The target is an SMI1/KNR4 family protein.

Target sequence: MSTTTTELRRFLTITGQRFDNGQSAPEMFSPAVDAAWHELLGTPAYAALCQETAGQPIGHTANNGHGPISWVAAYEETYGPLPDIWFTGTDGNVDQDTLVRYRETGTVVAEWDCSPTGGDGDDDVAPDQPETARR

Starting binder sequence: HNHNGSKAGRRKRRLKLANRYWALYLKYRKQRKAAKKERRKAIQATRKKYGGSAALPAELNEVRAYYLAKLRKLKRKQKRNYKKYKKLMAQ

Here is the predicted structure of the unmutated complex.
Amino acid sequence: MSTTTTELRRFLTITGQRFDNGQSAPEMFSPAVDAAWHELLGTPAYAALCQETAGQPIGHTANNGHGPISWVAAYEETYGPLPDIWFTGTDGNVDQDTLVRYRETGTVVAEWDCSPTGGDGDDDVAPDQPETARR
Amino acid sequence: HNHNGSKAGRRKRRLKLANRYWALYLKYRKQRKAAKKERRKAIQATRKKYGGSAALPAELNEVRAYYLAKLRKLKRKQKRNYKKYKKLMAQ
């Protein structure tokens, strides 16, 4: 099992735990792990992987953001420190500033372009009120 | 002559129908939120009942499957009514 596949499995496991607890989606901040995620999407292997790790379907959606990564403590409790692949781009280059900050402070501040979704749940937040409904 | 056939009458009927679809959208949104809360409680109860048991993974999968089906049904109803609302408002 490749390093990126191992980390994707861990991410999906955490995602399932978050969704079991009614919590928001974890942030996919690694371009390298996200690339492995994209390659598996839509395959039978991906459906089996989600069932094995999260016990439920996990979707994928575009969702840009920047900020603190909310699941690092949960990861560390189970797996230890984040390996360098979490800080590596698709070209193999490591984001040294983010990695060094993580090693020194235990925190990750990063960007992400994608987020997991529940089988039906978190990806369809609807408007609170249309103008016509207020009348 | 048919007043309901006028431009103003057709707009008024269209907006009334759109408001009914919006109300149904809100109804299913509320039911979906309640089902998510029920799911969280059911998962917590299952972990408490079967904690340490070899049966725990299978019992969790059953709860997740039940609520996945329920939530998907409610989401389809919610989306259907929102789409009908949007179609009428775009006219």

All structures and binding effects described here are computed predictions, so experiments might show something different.

## Variant 1: A54→P + L68→Q

The binder swaps A54→P + L68→Q are expected to reduce affinity sharply relative to the template, meaning the best design so far, here the starting one. Binder A54 lies in a loop without a lasting target contact, while L68 on helix 2 rests against target P57 and G119. The variant has no reliable bound model. A polar glutamine may suit that patch poorly, or proline may distort the loop.

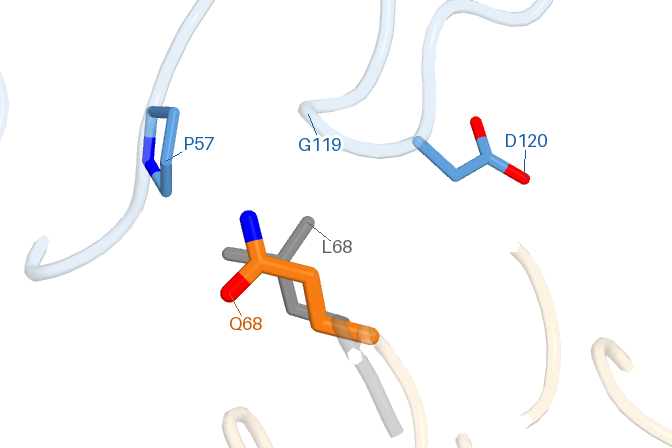
Binder L68→Q, with the old side chain in gray, the new one in orange and target P57, G119 and D120 in blue. The close-ups each come from a single predicted structure, whose polar contacts are dashed; the text counts only contacts that most of the models share.

## Variant 2: R72→Y

On its own, R72→Y is expected to reduce affinity greatly. The template's arginine, on helix 2, lies against target D120, and with tyrosine the binder cannot be placed with confidence. A rigid aromatic ring may fit beside this aspartate less easily than a flexible chain.

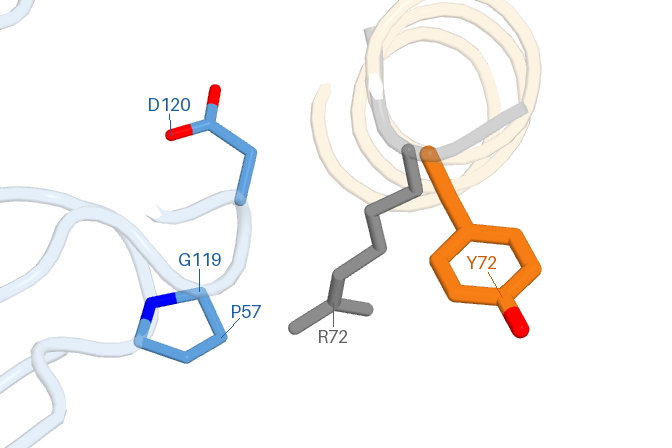
Binder R72→Y with target P57, G119 and D120.

## Variant 3: R39→Y + L68→H

A large reduction in affinity is expected from R39→Y + L68→H. Binder R39, on helix 1, forms a salt bridge with target D20 and hydrogen bonds with target Q56 and the F19 backbone. Tyrosine probably cannot reproduce this network, and histidine brings polarity to the contact with target P57. The variant's pose is uncertain, and the effects cannot be separated.

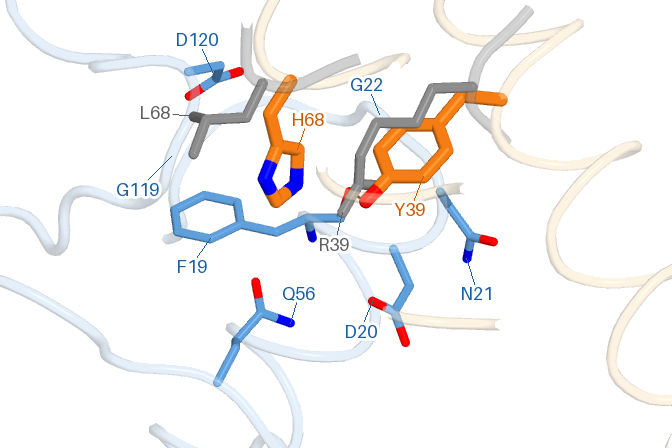
Binder R39→Y and L68→H with target residues including F19, D20, Q56 and G119.

## Variant 4: K36→H + I43→Y

The helix 1 pair K36→H + I43→Y is expected to reduce affinity strongly. In the template, K36 has no persistent partner and I43 sits against target D20. No dependable pose emerges, but tyrosine could crowd D20, and losing lysine could weaken attraction to this acidic target.

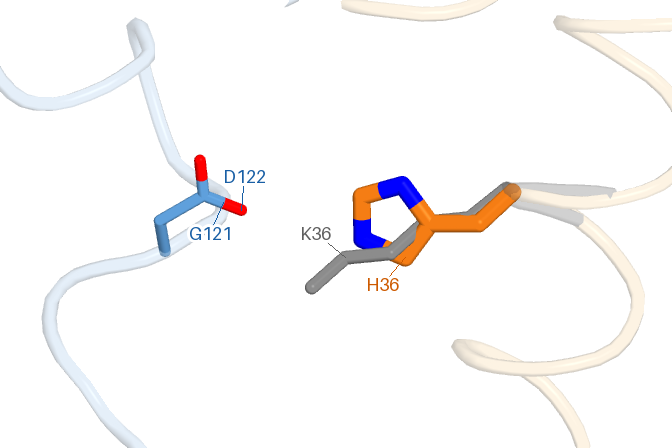
Binder K36→H, overlaid on the template's pose, with target G121 and D122.

## Variant 5: R40→E + R64→P

With R40→E + R64→P, expected affinity falls steeply. Binder R40 contacts target N21, while binder R64 pairs with target D20 and lies along G55 and Q56. The new contacts are unresolved. Proline cannot make that salt bridge and may disrupt helix 2, and glutamate may be repelled by nearby D20.

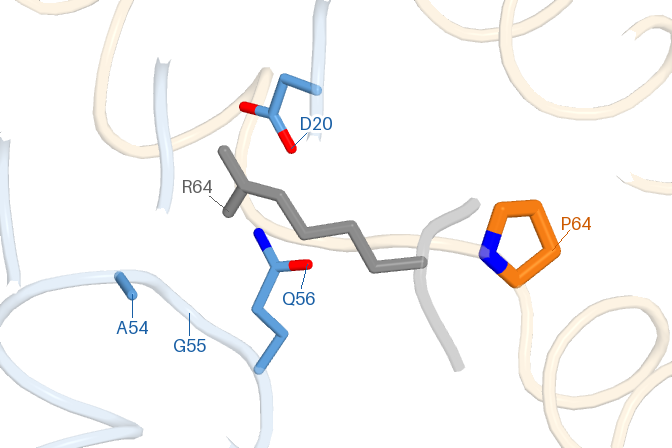
Binder R64→P, overlaid on the template's pose, with target D20, A54, G55 and Q56.

## Variant 6: N61→Y + L71→H

Combining N61→Y + L71→H on helix 2 is expected to reduce affinity substantially. Binder N61 only grazes target Q51 and G55, whereas binder L71 presses against target D120. Both swaps introduce rings that may be hard to accommodate, although there is no trustworthy pose in which to check this.

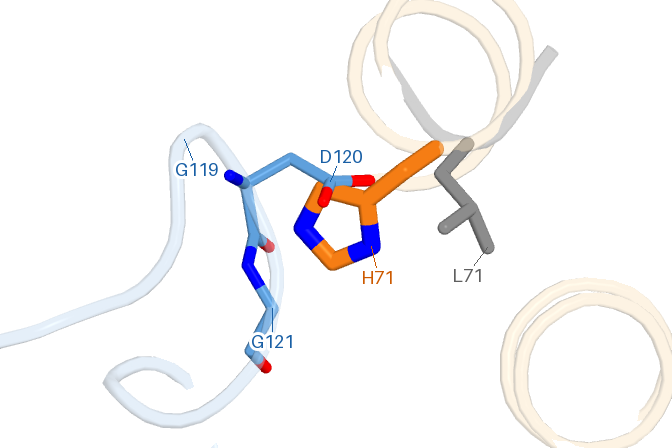
Binder L71→H, overlaid on the template's pose, with target G119, D120 and G121.

## Variant 7: R64→S + K75→D

Affinity is expected to be much reduced by R64→S + K75→D. Serine is probably too short to replace the arginine at target D20. Binder K75 touches target D120 and donates a hydrogen bond to its backbone, a role that a negatively charged aspartate is unlikely to fill. The variant's placement is unclear, and either swap could account for the loss.

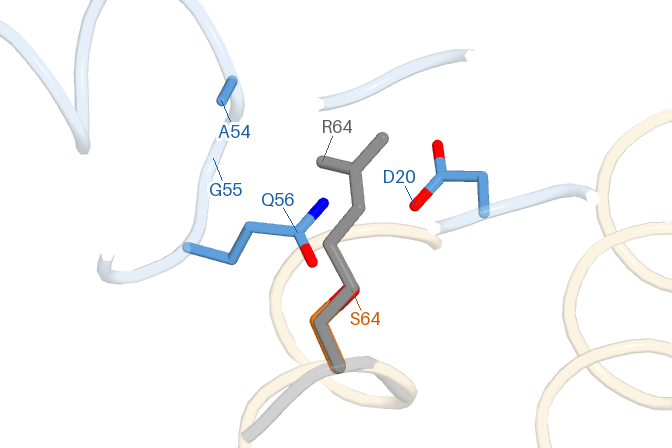
Binder R64→S, overlaid on the template's pose, with target D20, A54, G55 and Q56.

## Variant 8: L15→Q + L71→Y

The swaps L15→Q + L71→Y are expected to reduce affinity, so the starting design remains the template. Binder L15, on helix 1, merely brushes target T132, which makes the bulky tyrosine beside target D120 the likelier cause. Without a reliable pose or separate swaps, this remains an inference.

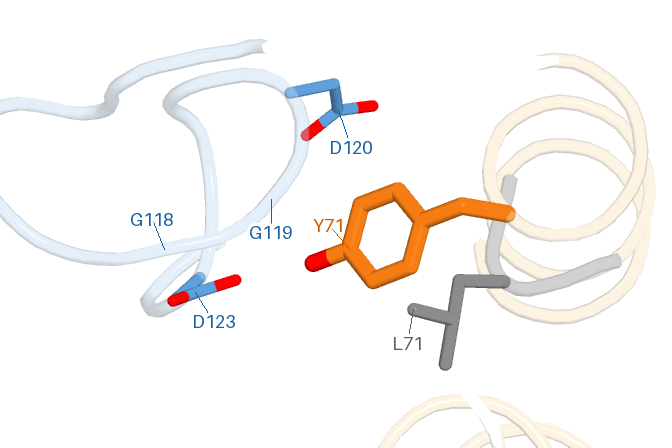
Binder L71→Y with target G118, G119, D120 and D123.

## Variant 9: L71→S + R72→M

Together, L71→S + R72→M are expected to enhance affinity greatly, and this variant becomes the template. Both binder positions stay in contact with target D120, but S71 adds a hydrogen bond to it, and binder L68 now reaches it too. A small hydroxyl side chain plausibly suits the aspartate better than leucine, while methionine keeps a flexible packing surface. Neither swap can be credited alone.

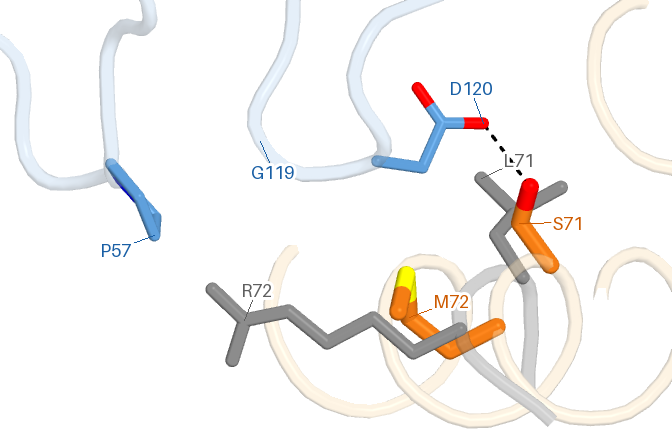
Binder L71→S and R72→M with target P57, G119 and D120.

## Variant 10: R40→I + K75→E

Against the new template, R40→I + K75→E is expected to reduce affinity sharply. The swaps replace the binder's arginine at target N21 and the lysine that bonds to the target D120 backbone, leaving no well-defined complex. As in variant 7, an acid at binder position 75 may be repelled by the target's aspartate-rich loop.

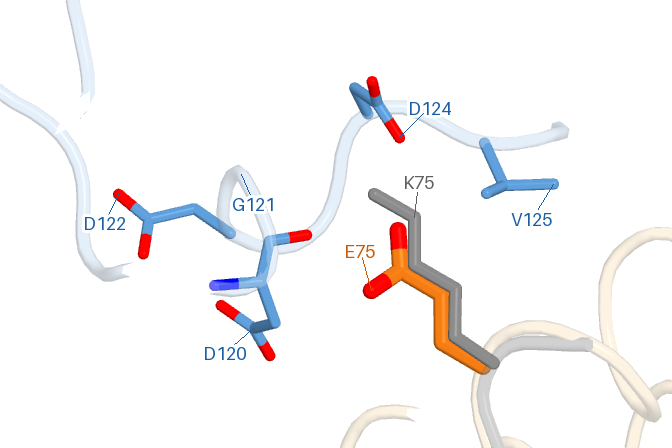
Binder K75→E, overlaid on the template's pose, with target D120, G121, D122, D124 and V125.

## Variant 11: R39→I + R47→K

For R39→I + R47→K, the expected reduction in affinity is large. Both helix 1 arginines form salt bridges with target D20 in the template. Isoleucine has no charge or side-chain hydrogen bond donor, and lysine keeps the charge with less reach. The pose is undetermined, but a poorer hold on D20 is a likely explanation.

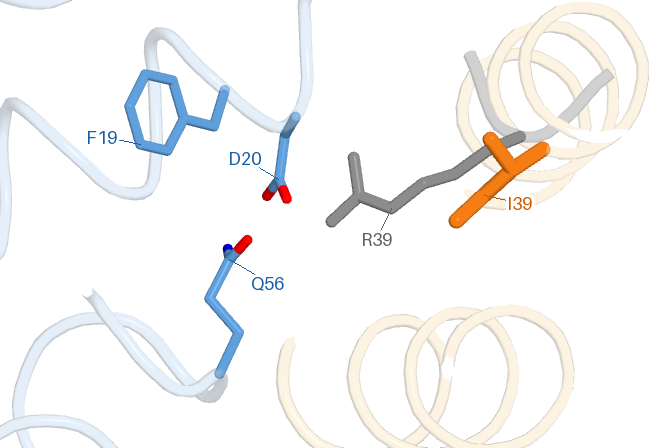
Binder R39→I, overlaid on the template's pose, with target F19, D20 and Q56.

## Variant 12: R11→E + W22→Y

Introducing R11→E + W22→Y into helix 1 is expected to reduce affinity. Binder position 11 has no stable contact before or after. Binder W22 lies against target Q129 and P130, whereas tyrosine keeps P130, gives up Q129 and hydrogen bonds to the D128 backbone. Binder Y25 also loses its contact with target A126. The new bond may not repay the lost packing, though the charge reversal could contribute.

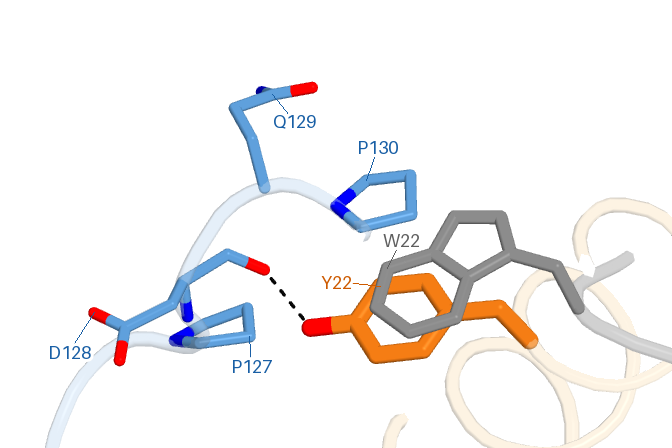
Binder W22→Y with target P127, D128, Q129 and P130.

## Variant 13: R47→H

The single swap R47→H is expected to reduce affinity. The binder arginine's salt bridge with target D20 disappears, and histidine finds no lasting contact in its place. Being shorter and mostly neutral, it probably lacks both the reach and the charge this site calls for.

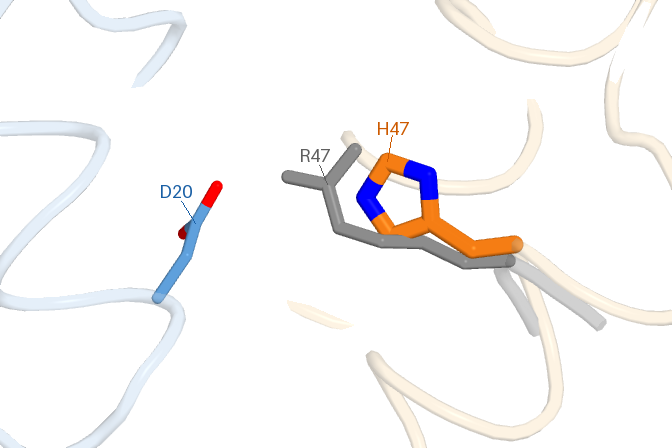
Binder R47→H with target D20.

## Variant 14: R40→V + A90→G

Enhanced affinity is expected from R40→V + A90→G, and both swaps enter the template. Valine rests on target N21 as arginine did, binder loop position 90 stays out of the interface, and binder W22 loses its contact with target P130. These contacts do not explain the gain, but they suggest that position 40 needs no positive charge.

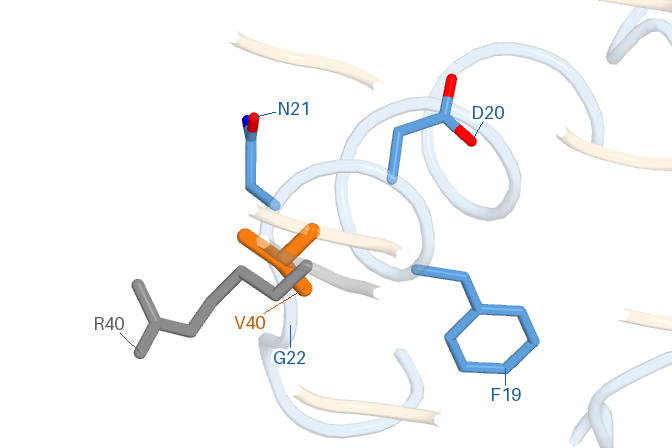
Binder R40→V with target F19, D20, N21 and G22.

## Variant 15: K70→L

The helix 2 swap K70→L is expected to enhance affinity and is carried forward. Neither side chain engages the target consistently. Elsewhere, binder W22 trades target P127 for A126, and binder Y25 gains contact with target V125 and a hydrogen bond to the D124 backbone. The effect appears indirect, perhaps through leucine stabilizing the binder's helices.

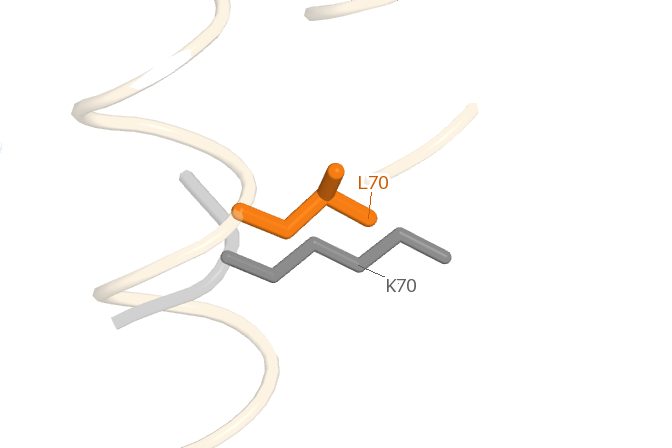
Binder K70→L, with no target residue near enough to be drawn.

## Variant 16: M72→G

With M72→G, affinity is expected to decline. Methionine lies against target D120, and glycine loses that contact. Binder W22 shifts from target A126 and Q129 to P127, while binder Y25 moves its hydrogen bond from the backbone of target D124 to that of V125 and also touches P127. Lost packing and a more flexible helix 2 may both matter.

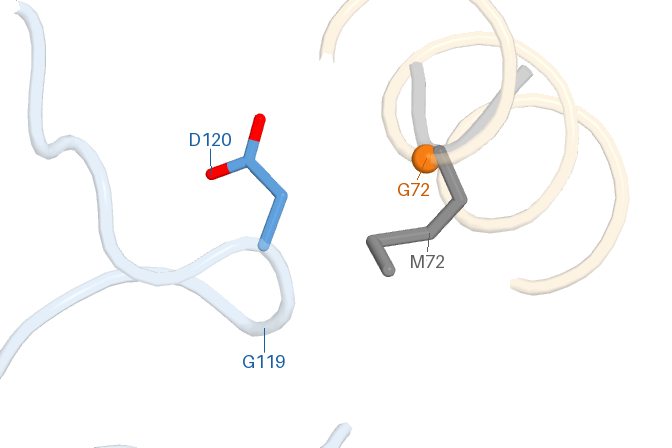
Binder M72→G with target G119 and D120.

## Variant 17: I43→K + Y82→G

The pair I43→K + Y82→G is expected to reduce affinity severely. Binder I43 contacts target D20, and Y82 on helix 2 spans target V125, A126 and P127. The variant cannot be positioned reliably. Glycine removes a broad aromatic surface, and any attraction between lysine and D20 apparently fails to compensate.

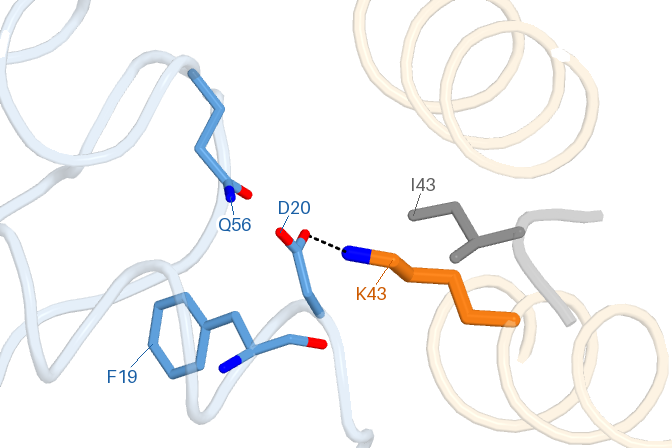
Binder I43→K with target F19, D20 and Q56.

## Variant 18: R39→L + S71→T

A steep drop in affinity is expected for R39→L + S71→T. Leucine cannot supply the arginine's polar bonds to target F19, D20 and Q56. Threonine retains a hydroxyl, but its extra methyl group could crowd target D120. With no credible pose, the loss of binder R39 is the likelier but unproven cause.

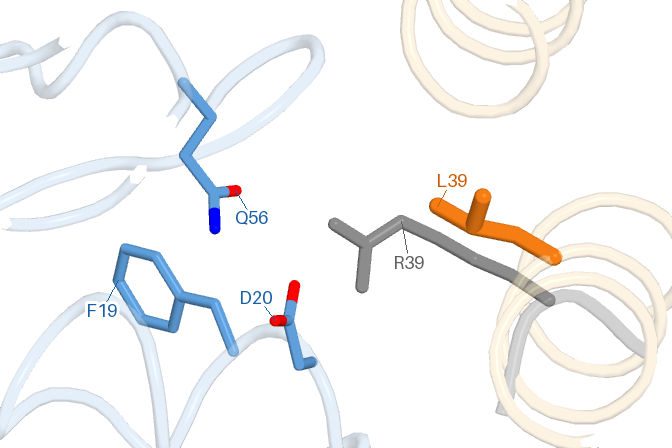
Binder R39→L with target F19, D20 and Q56.

## Overall design and target preferences

The best design is variant 15, which carries R40→V + K70→L + L71→S + R72→M + A90→G and is expected to have much higher affinity than the start.

Final binder sequence: HNHNGSKAGRRKRRLKLANRYWALYLKYRKQRKAAKKERVKAIQATRKKYGGSAALPAELNEVRAYYLALSMKLKRKQKRNYKKYKKLMGQ

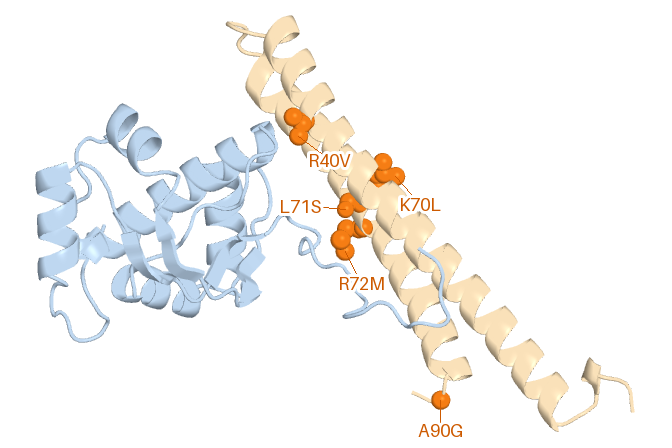
The final complex, with the target in pale blue, the binder in pale orange and side chains that differ from the start as orange spheres.

Around target D20, the predictions favor arginines at binder positions 39, 47 and 64, all forming salt bridges, although only position 47 is tested alone. Compact nonpolar side chains complete this patch, with binder I43 on target D20 and binder V40 on target N21. Nearby, binder L68 covers target P57 and G119.

At the target's acidic loop, D120 to D124, the favored design offers positive charge through binder R29, R32, K36 and K75. Directly against target D120, fit seems to matter as well as charge: the preferred combination is a small hydrogen bond donor at binder position 71 and a flexible methionine at 72. Along target V125 to P130, the modelled interface relies on broad aromatic side chains at binder W22, Y25, Y82 and Y85. Leucine is also favored over lysine at binder position 70, outside the interface.

The predictions argue against tyrosine or glycine at binder position 72 and histidine at 47. With less certainty, because the swaps come in pairs, they also disfavor replacing binder R39 or R64, acids at 75, rings at 71, polar residues at 68 and smaller side chains at 22 or 82.